# Designing a minibinder for a VRR-NUC domain-containing protein

The target is a bacterial VRR-NUC domain-containing protein: MPKKKKPLIPLLPEVMDFRLANDERLEKKIQSDIMKYLKSVPYSSFAKIAQGPWSKDGVSDIVGCFYGRSVVMEVKRKTTEPTALQATYLNDNVKARGFSAVVRSVPDAKEVIRRIWFQIRNEI

The starting minibinder, which is the first template: SRAELAARLKELLARAKALVEKTGGKSRKIRVFYDQVKFILKQVQEGDKVTREEVDDLEARVKKLEQ

The two are predicted to dock like this:
């Protein structure tokens, strides 16, 4: 039986997409450790989005702000990609002048913060 | 080297702290800079990377703030 292929939603170039480490743990464990790191970042406010029957489709796993700028992160395992709805959400945040990322490890989340901080260094 | 960059960050942190004290903590820009250097140094001491370009940029920014 041929497998139906959903239309791909490509990530906009401004969406950061990293694979800086080979973290093979379960996605939930990776997400927890990323949140622990993000809680240490000064001038930030991040929340993990709980999935439930009332959750909006495609909303990133981690949402928050850093120096007043929107930052959203979709957490994936090494070999997986955002779904079409997740990619749409990430792209829409970039279109709105926010920062969006796909992260698969704590080093990836650290790189996101380093790049944002350096990019905004003269505005803060 | 990593040790060289960490030593430079320690010096930059001391300079940033002096600026916070000189301004009585009333400059948001200086407080934000101090917090950035403090966080970066802590991360580097815990094994995270930092580039020479990043440390050079921090040094240029503290020099400008000291003017």
């Amino acid at each position: 039986m041929p497998k139906k292929k959903k239309p791909l939603i490509p990530l906009l170039p401004e969406v950061m997409d990293f694979r800086l480490a080979n973290d093979e743990r379960l996605e939930k464990k990776i997400q927890s450790d990323i949140m622990k790191y993000l809680k240490s970042v000064p001038y930030s406010s991040f929340a993990k989005i709980a999935q439930g029957p009332w959750s909006k489709d495609g909303v990133s796993d981690i949402v928050g702000c850093f120096y007043g700028r929107s930052v959203v992160m979709e957490v994936k395992r090494k070999t997986t990609e955002p779904t079409a709805l997740q990619a749409t959400y990430l792209n829409d945040n970039v279109k709105a002048r926010g920062f969006s990322a796909v992260v698969r490890s704590v080093p990836d989340a650290k790189e996101v913060i380093r790049r944002i901080w350096f990019q905004i260094r003269n505005e803060i | 080297s990593r040790a060289e960059l960490a030593a430079r960050l320690k010096e930059l942190l001391a300079r940033a702290k002096a600026l916070v004290e000189k301004t009585g903590g009333k400059s948001r820009k200086i407080r934000v800079f101090y917090d950035q250097v403090k966080f970066i140094l802590k991360q580097v001491q815990e094994g995270d990377k930092v580039t020479r370009e990043e440390v050079d940029d921090l040094e240029a920014r503290v020099k400008k703030l000291e003017q």

Every structure and effect here is computed, and none comes from a binding experiment.

## The binder's second and third helices

Binder Glu53 grazes target Phe118, while Asp57 rests against it and forms a salt bridge with target Arg121. What follows from Glu53Ile and Asp57Gln together?

Prediction: Binding is weaker, and the candidate has no reliable pose. Losing acidic groups near the arginine may contribute, but the two effects cannot be separated.

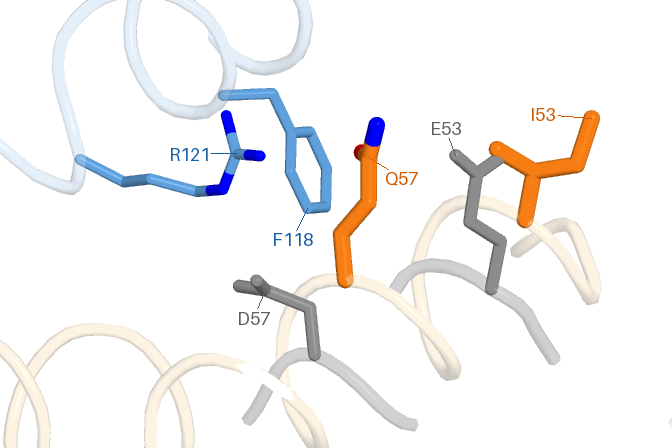
Asp57Gln and Glu53Ile beside Phe118 and Arg121, with old side chains gray, new ones orange and target residues blue. Each close-up shows one of several predicted models, with close polar atoms joined by dashes; a bond that most other predictions lack is treated as absent in the text.

Binder Arg31 brushes target Tyr43, and Asp35 hydrogen-bonds to it. How does a candidate with Arg31Met and Asp35Tyr fare?

Prediction: Affinity decreases, leaving the binding mode uncertain. A bulky tyrosine may be unable to reproduce aspartate's short hydrogen-bonding reach.

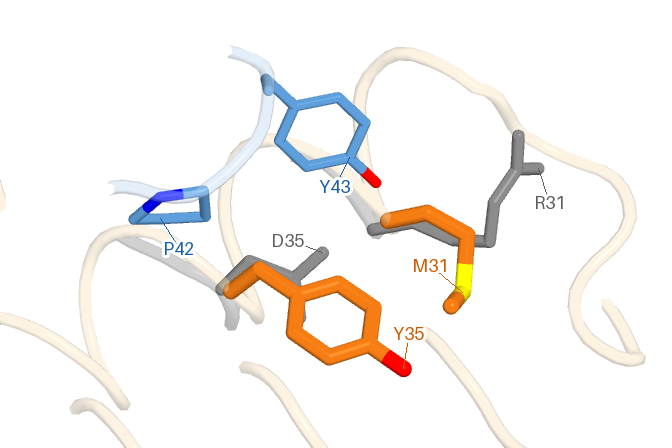
Asp35Tyr and Arg31Met near target Pro42 and Tyr43.

Binder Arg28 has no steady partner, whereas loop residue Asp48 pairs with target Lys110 and Glu54 with target Arg114. What do Arg28Lys, Asp48Gln and Glu54Tyr do?

Prediction: The set is harmful, and no trustworthy complex emerges. Neither glutamine nor tyrosine can supply the salt bridges, a plausible cause.

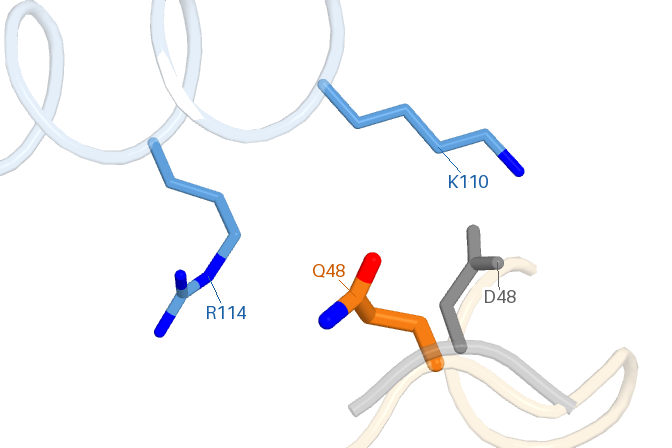
Asp48Gln near target Lys110 and Arg114, with the candidate overlaid on the earlier pose.

## The surface around target Tyr43 and Trp117

Binder Val32 lies against target Tyr43 and Tyr67, and Phe39 against target Tyr37, Val41, Pro42 and Trp117. What happens with Val32Thr and Phe39Ile?

Prediction: Binding weakens, without a dependable pose. Added polarity and a lost ring may both suit this hydrophobic surface poorly.

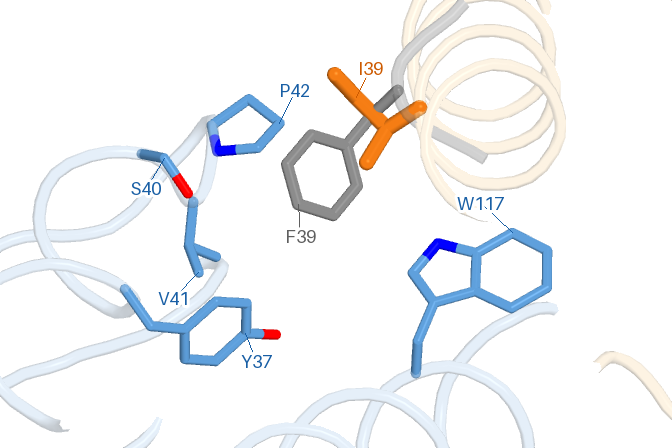
Phe39Ile with target Tyr37, Ser40, Val41, Pro42 and Trp117.

Binder Gln36, on helix 2, leans on target Trp117. What does Gln36Phe do alone?

Prediction: Affinity is essentially unchanged, and the template stays. The ring touches target Trp117 and Phe118, but the extra contact brings no clear benefit.

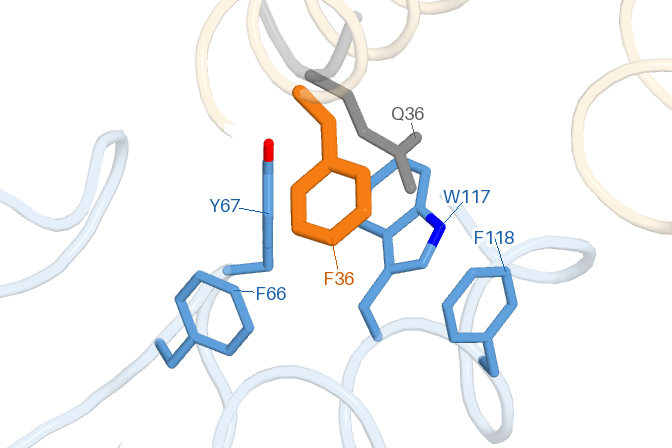
Gln36Phe with target Phe66, Tyr67, Trp117 and Phe118.

What about Arg31Ala with Phe39Arg, replacing the binder's light touch on target Tyr43 and its ring beside target Val41 and Pro42?

Prediction: The pair is harmful, and its placement is unreliable. Arginine probably puts a charge where a nonpolar ring fits better.

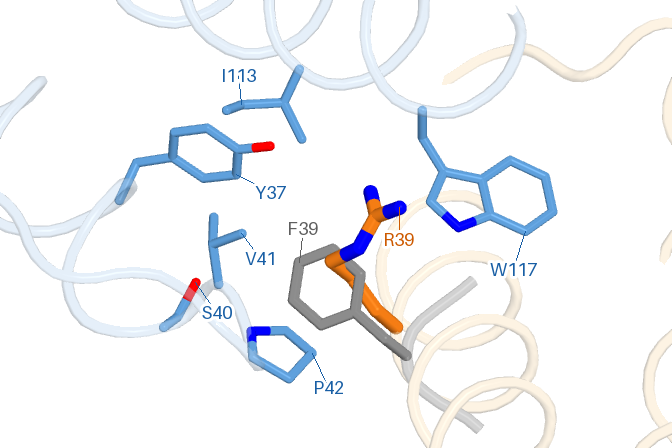
Phe39Arg with target Tyr37, Ser40, Val41, Pro42, Ile113 and Trp117.

Binder Leu58, on helix 3, makes no steady target contact, while Gln36 meets target Trp117. What comes of combining Gln36Phe and Leu58Phe?

Prediction: Binding is much stronger, and this candidate becomes the template. Phe36 contacts target Phe66, Ile113 and Trp117, and Phe58 covers target Trp117 and Phe118. Binder Arg61 also gains hydrogen bonds to target Asn122 and the Arg121 backbone. Since Gln36Phe alone is neutral, Phe58 appears important, either by itself or by completing an aromatic cluster with Phe36.

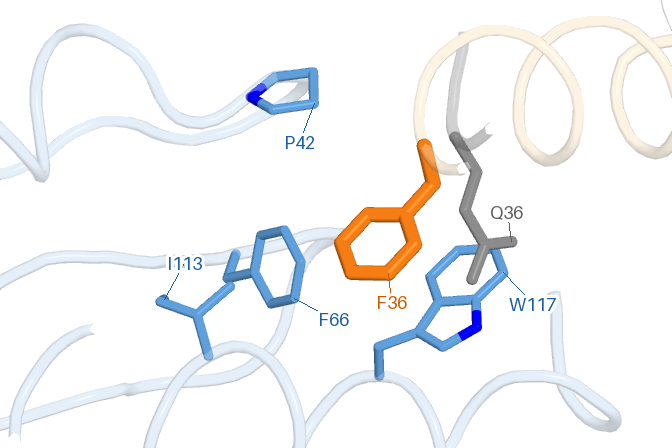
Gln36Phe with target Pro42, Phe66, Ile113 and Trp117.

Binder Val32 now touches target Tyr43, Tyr67, Trp117 and Ile124. How does Val32Gln compare?

Prediction: It is harmless but no improvement, so valine stays. Glutamine keeps both tyrosine contacts, and a backbone hydrogen bond to target Tyr67 perhaps offsets the lost packing.

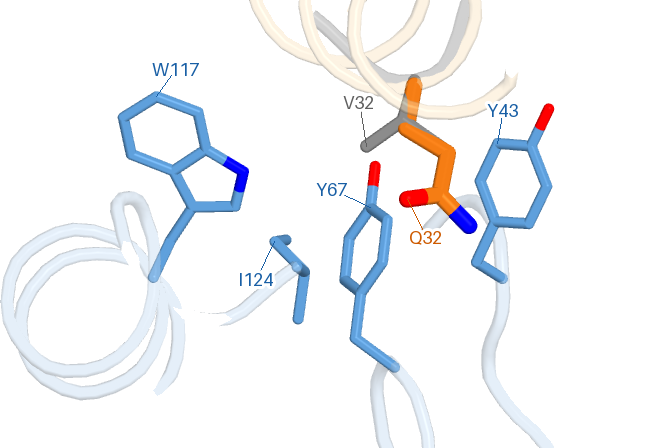
Val32Gln with target Tyr43, Tyr67, Trp117 and Ile124.

## The binder's first helix

Binder Leu12 has no lasting contact with the target. Does Leu12Ile matter?

Prediction: Affinity increases, and Ile12 joins the template. Isoleucine makes no steady target contact either, so the interface offers no explanation; altered packing within the binder is one possibility.

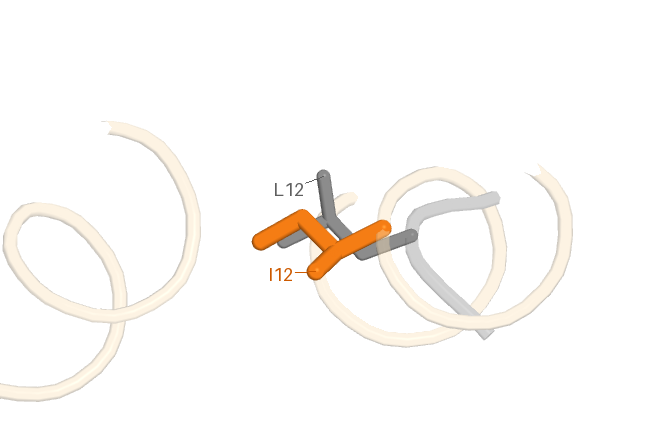
Leu12Ile, with no target residue close enough to draw.

## The target helix from Lys110 to Asn122

Binder Asp57 sits against target Phe118 and pairs with target Arg121. What is the effect of Asp57Ala?

Prediction: Binding is weaker. Alanine still reaches Phe118 but cannot form the salt bridge, which seems useful in this template. Binder Val32 also slips off target Trp117 and Ile124.

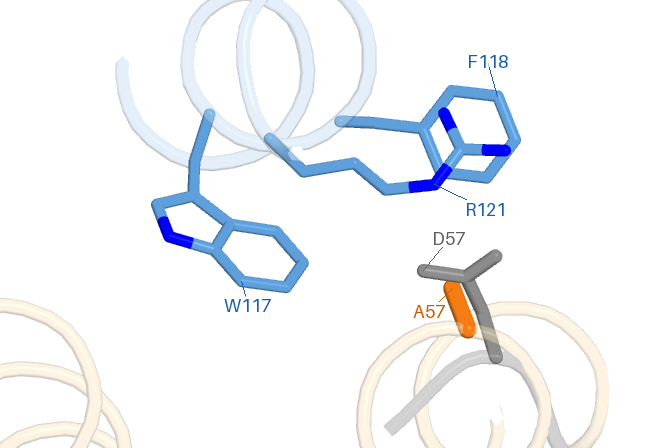
Asp57Ala with target Trp117, Phe118 and Arg121.

Binder Phe58 spans target Trp117 and Phe118. What does Phe58Trp bring?

Prediction: Affinity decreases. Tryptophan retains only the Trp117 contact, and binder Glu54 also leaves target Phe118, suggesting that the larger ring disturbs the local fit.

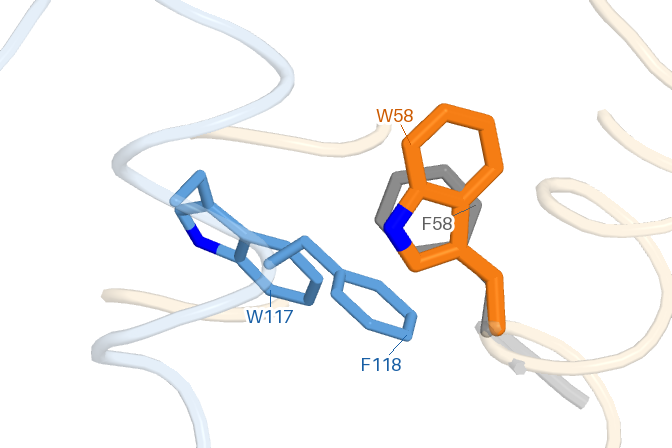
Phe58Trp with target Trp117 and Phe118.

Binder Lys29 skims target Ile124, while Glu54 pairs with target Arg114 and touches Phe118. How do Lys29Thr and Glu54Lys fare?

Prediction: Together they are very harmful. Thr29 settles against Ile124 and Lys54 still meets Phe118, but the salt bridge disappears. Reversing the charge beside an arginine is the likelier cause, though it is not tested alone.

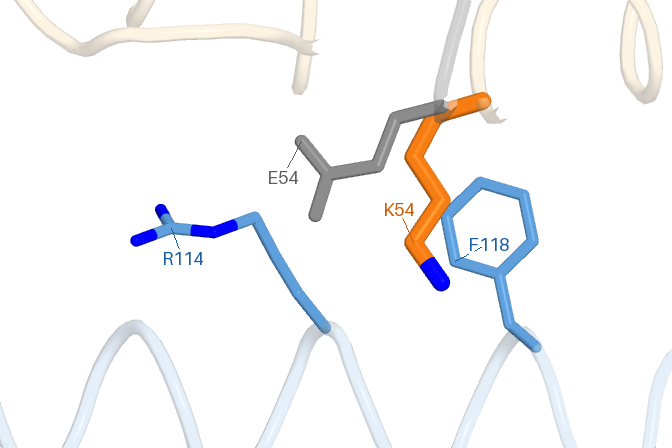
Glu54Lys with target Arg114 and Phe118.

Binder Phe33 grazes target Trp117, Gln43 lightly touches target Tyr37 and Lys110, and Phe58 rests on target Trp117 and Phe118. What follows from Phe33Asp, Gln43Glu and Phe58Met?

Prediction: Binding is far weaker. Glu43 gains a hydrogen bond to target Tyr37 and a salt bridge with target Arg114, and Asp33 still grazes Trp117. However, Met58 holds no steady contact, and binder Phe36 loses target Phe66 and Ile113. Damage to the aromatic cluster probably outweighs the polar gains.

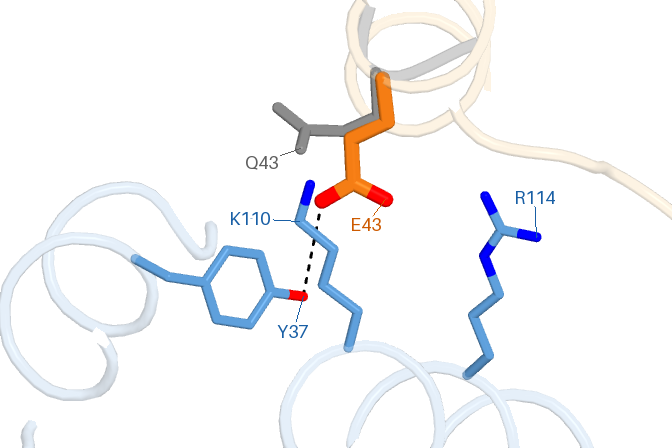
Gln43Glu with target Tyr37, Lys110 and Arg114.

Binder Ile40 lies against target Arg114, Glu54 forms a salt bridge with that arginine, and Lys64 has no steady partner. What do Ile40Phe, Glu54Asp and Lys64Arg do?

Prediction: Affinity stays about level, and the template is retained. Phe40 adds contact with target Trp117, Asp54 preserves the salt bridge, and Arg64 brushes target Asn122. A shorter acid seems acceptable at 54, although opposing effects could cancel.

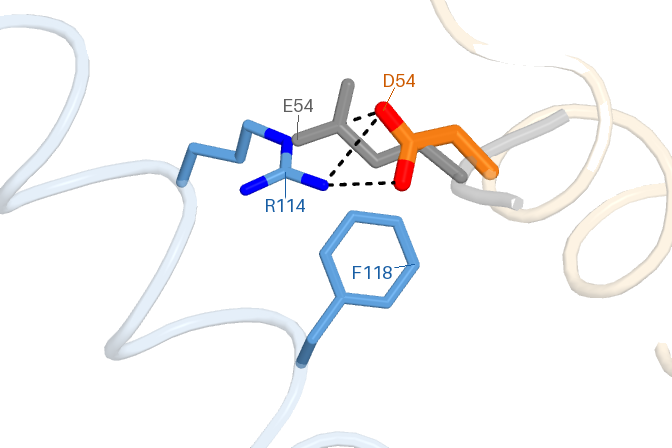
Glu54Asp with target Arg114 and Phe118.

## The binder's second helix and neighboring positions

Binder Val32 contacts target Tyr43, Tyr67, Trp117 and Ile124; Asp35 hydrogen-bonds to Tyr43; and Phe39 covers target Tyr37, Ser40, Val41 and Pro42. What happens with Val32Thr, Asp35Asn and Phe39Met?

Prediction: Affinity falls. Asn35 keeps the hydrogen bond, but Thr32 leaves Tyr43 while gaining a backbone hydrogen bond to Tyr67, and Met39 reaches only Val41 and Pro42. Reduced coverage at 39 may be responsible, consistent with the other candidates lacking that ring.

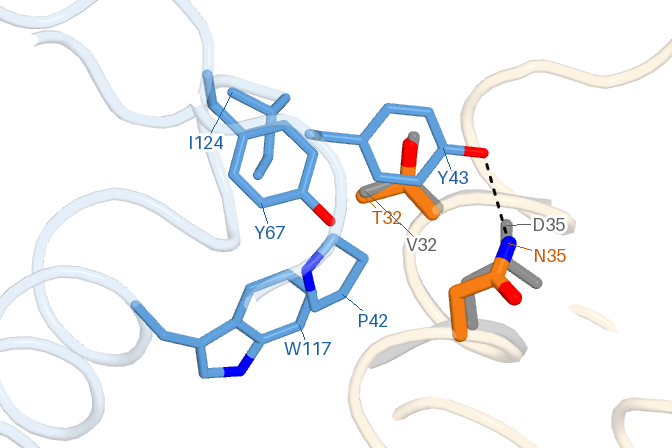
Val32Thr and Asp35Asn with target Pro42, Tyr43, Tyr67, Trp117 and Ile124.

Binder Arg31 brushes target Tyr43, Ile40 touches target Arg114, and Asp57 contacts target Phe118 and pairs with Arg121. What results from Arg31Lys, Ile40Phe and Asp57Ala?

Prediction: Affinity increases greatly, making this the template. Lys31 still brushes Tyr43, Phe40 meets target Arg114 and Trp117, and Ala57 only grazes Trp117 and Arg121. Binder Phe36 trades target Ile113 for Pro42, Tyr43 and Ile124, while Phe58 leaves target Phe118. Repacking around Trp117 may compensate for the lost salt bridge. No single substitution earns the credit: Asp57Ala alone is predicted to be harmful, and Ile40Phe also appears in a neutral combination.

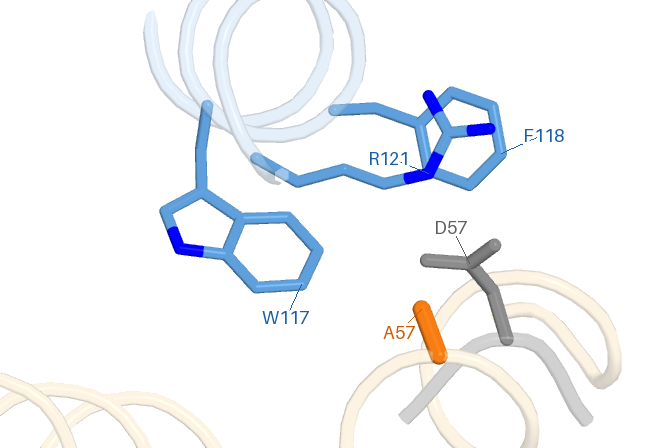
Asp57Ala with target Trp117, Phe118 and Arg121.

## What the target wants from a binder

The best design carries Leu12Ile, Arg31Lys, Gln36Phe, Ile40Phe, Asp57Ala and Leu58Phe. Its interface is confidently modelled, and its predicted binding is far stronger than at the start.

Its sequence: SRAELAARLKEILARAKALVEKTGGKSRKIKVFYDFVKFFLKQVQEGDKVTREEVDAFEARVKKLEQ

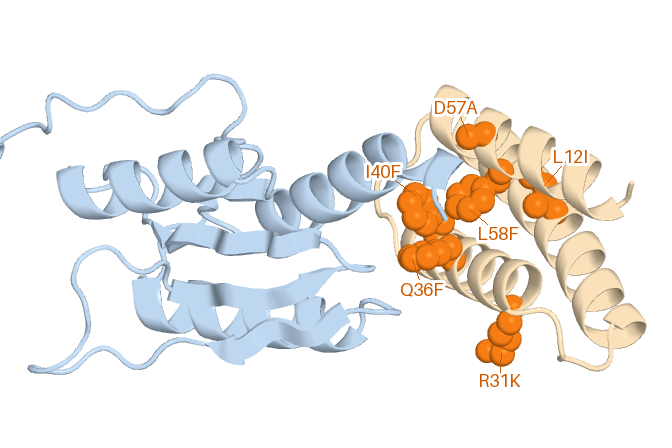
The final complex, with the target pale blue, the binder pale orange and side chains differing from the start as orange spheres.

The predictions favor phenylalanines at binder positions 36, 40 and 58 surrounding target Trp117, with the gains arising in combinations. Binder Phe39 covers target Tyr37, Val41 and Pro42. Position 32 packs against target Tyr43 and Tyr67 as either valine or glutamine, beside the hydrogen bond from binder Asp35 to Tyr43.

Around this center, the models favor acids at binder positions 48 and 54, facing target Lys110 and Arg114, while binder Arg61 hydrogen-bonds to the backbone of target Arg121 and Ile124. Away from the interface, isoleucine is preferred to leucine at binder position 12.

The predictions argue against tryptophan at binder position 58 and against alanine at 57 on its own. With less certainty, because other substitutions accompany them, they also disfavor methionine at 58, tyrosine at 35, loss of the acid at 54 and replacement of Phe39.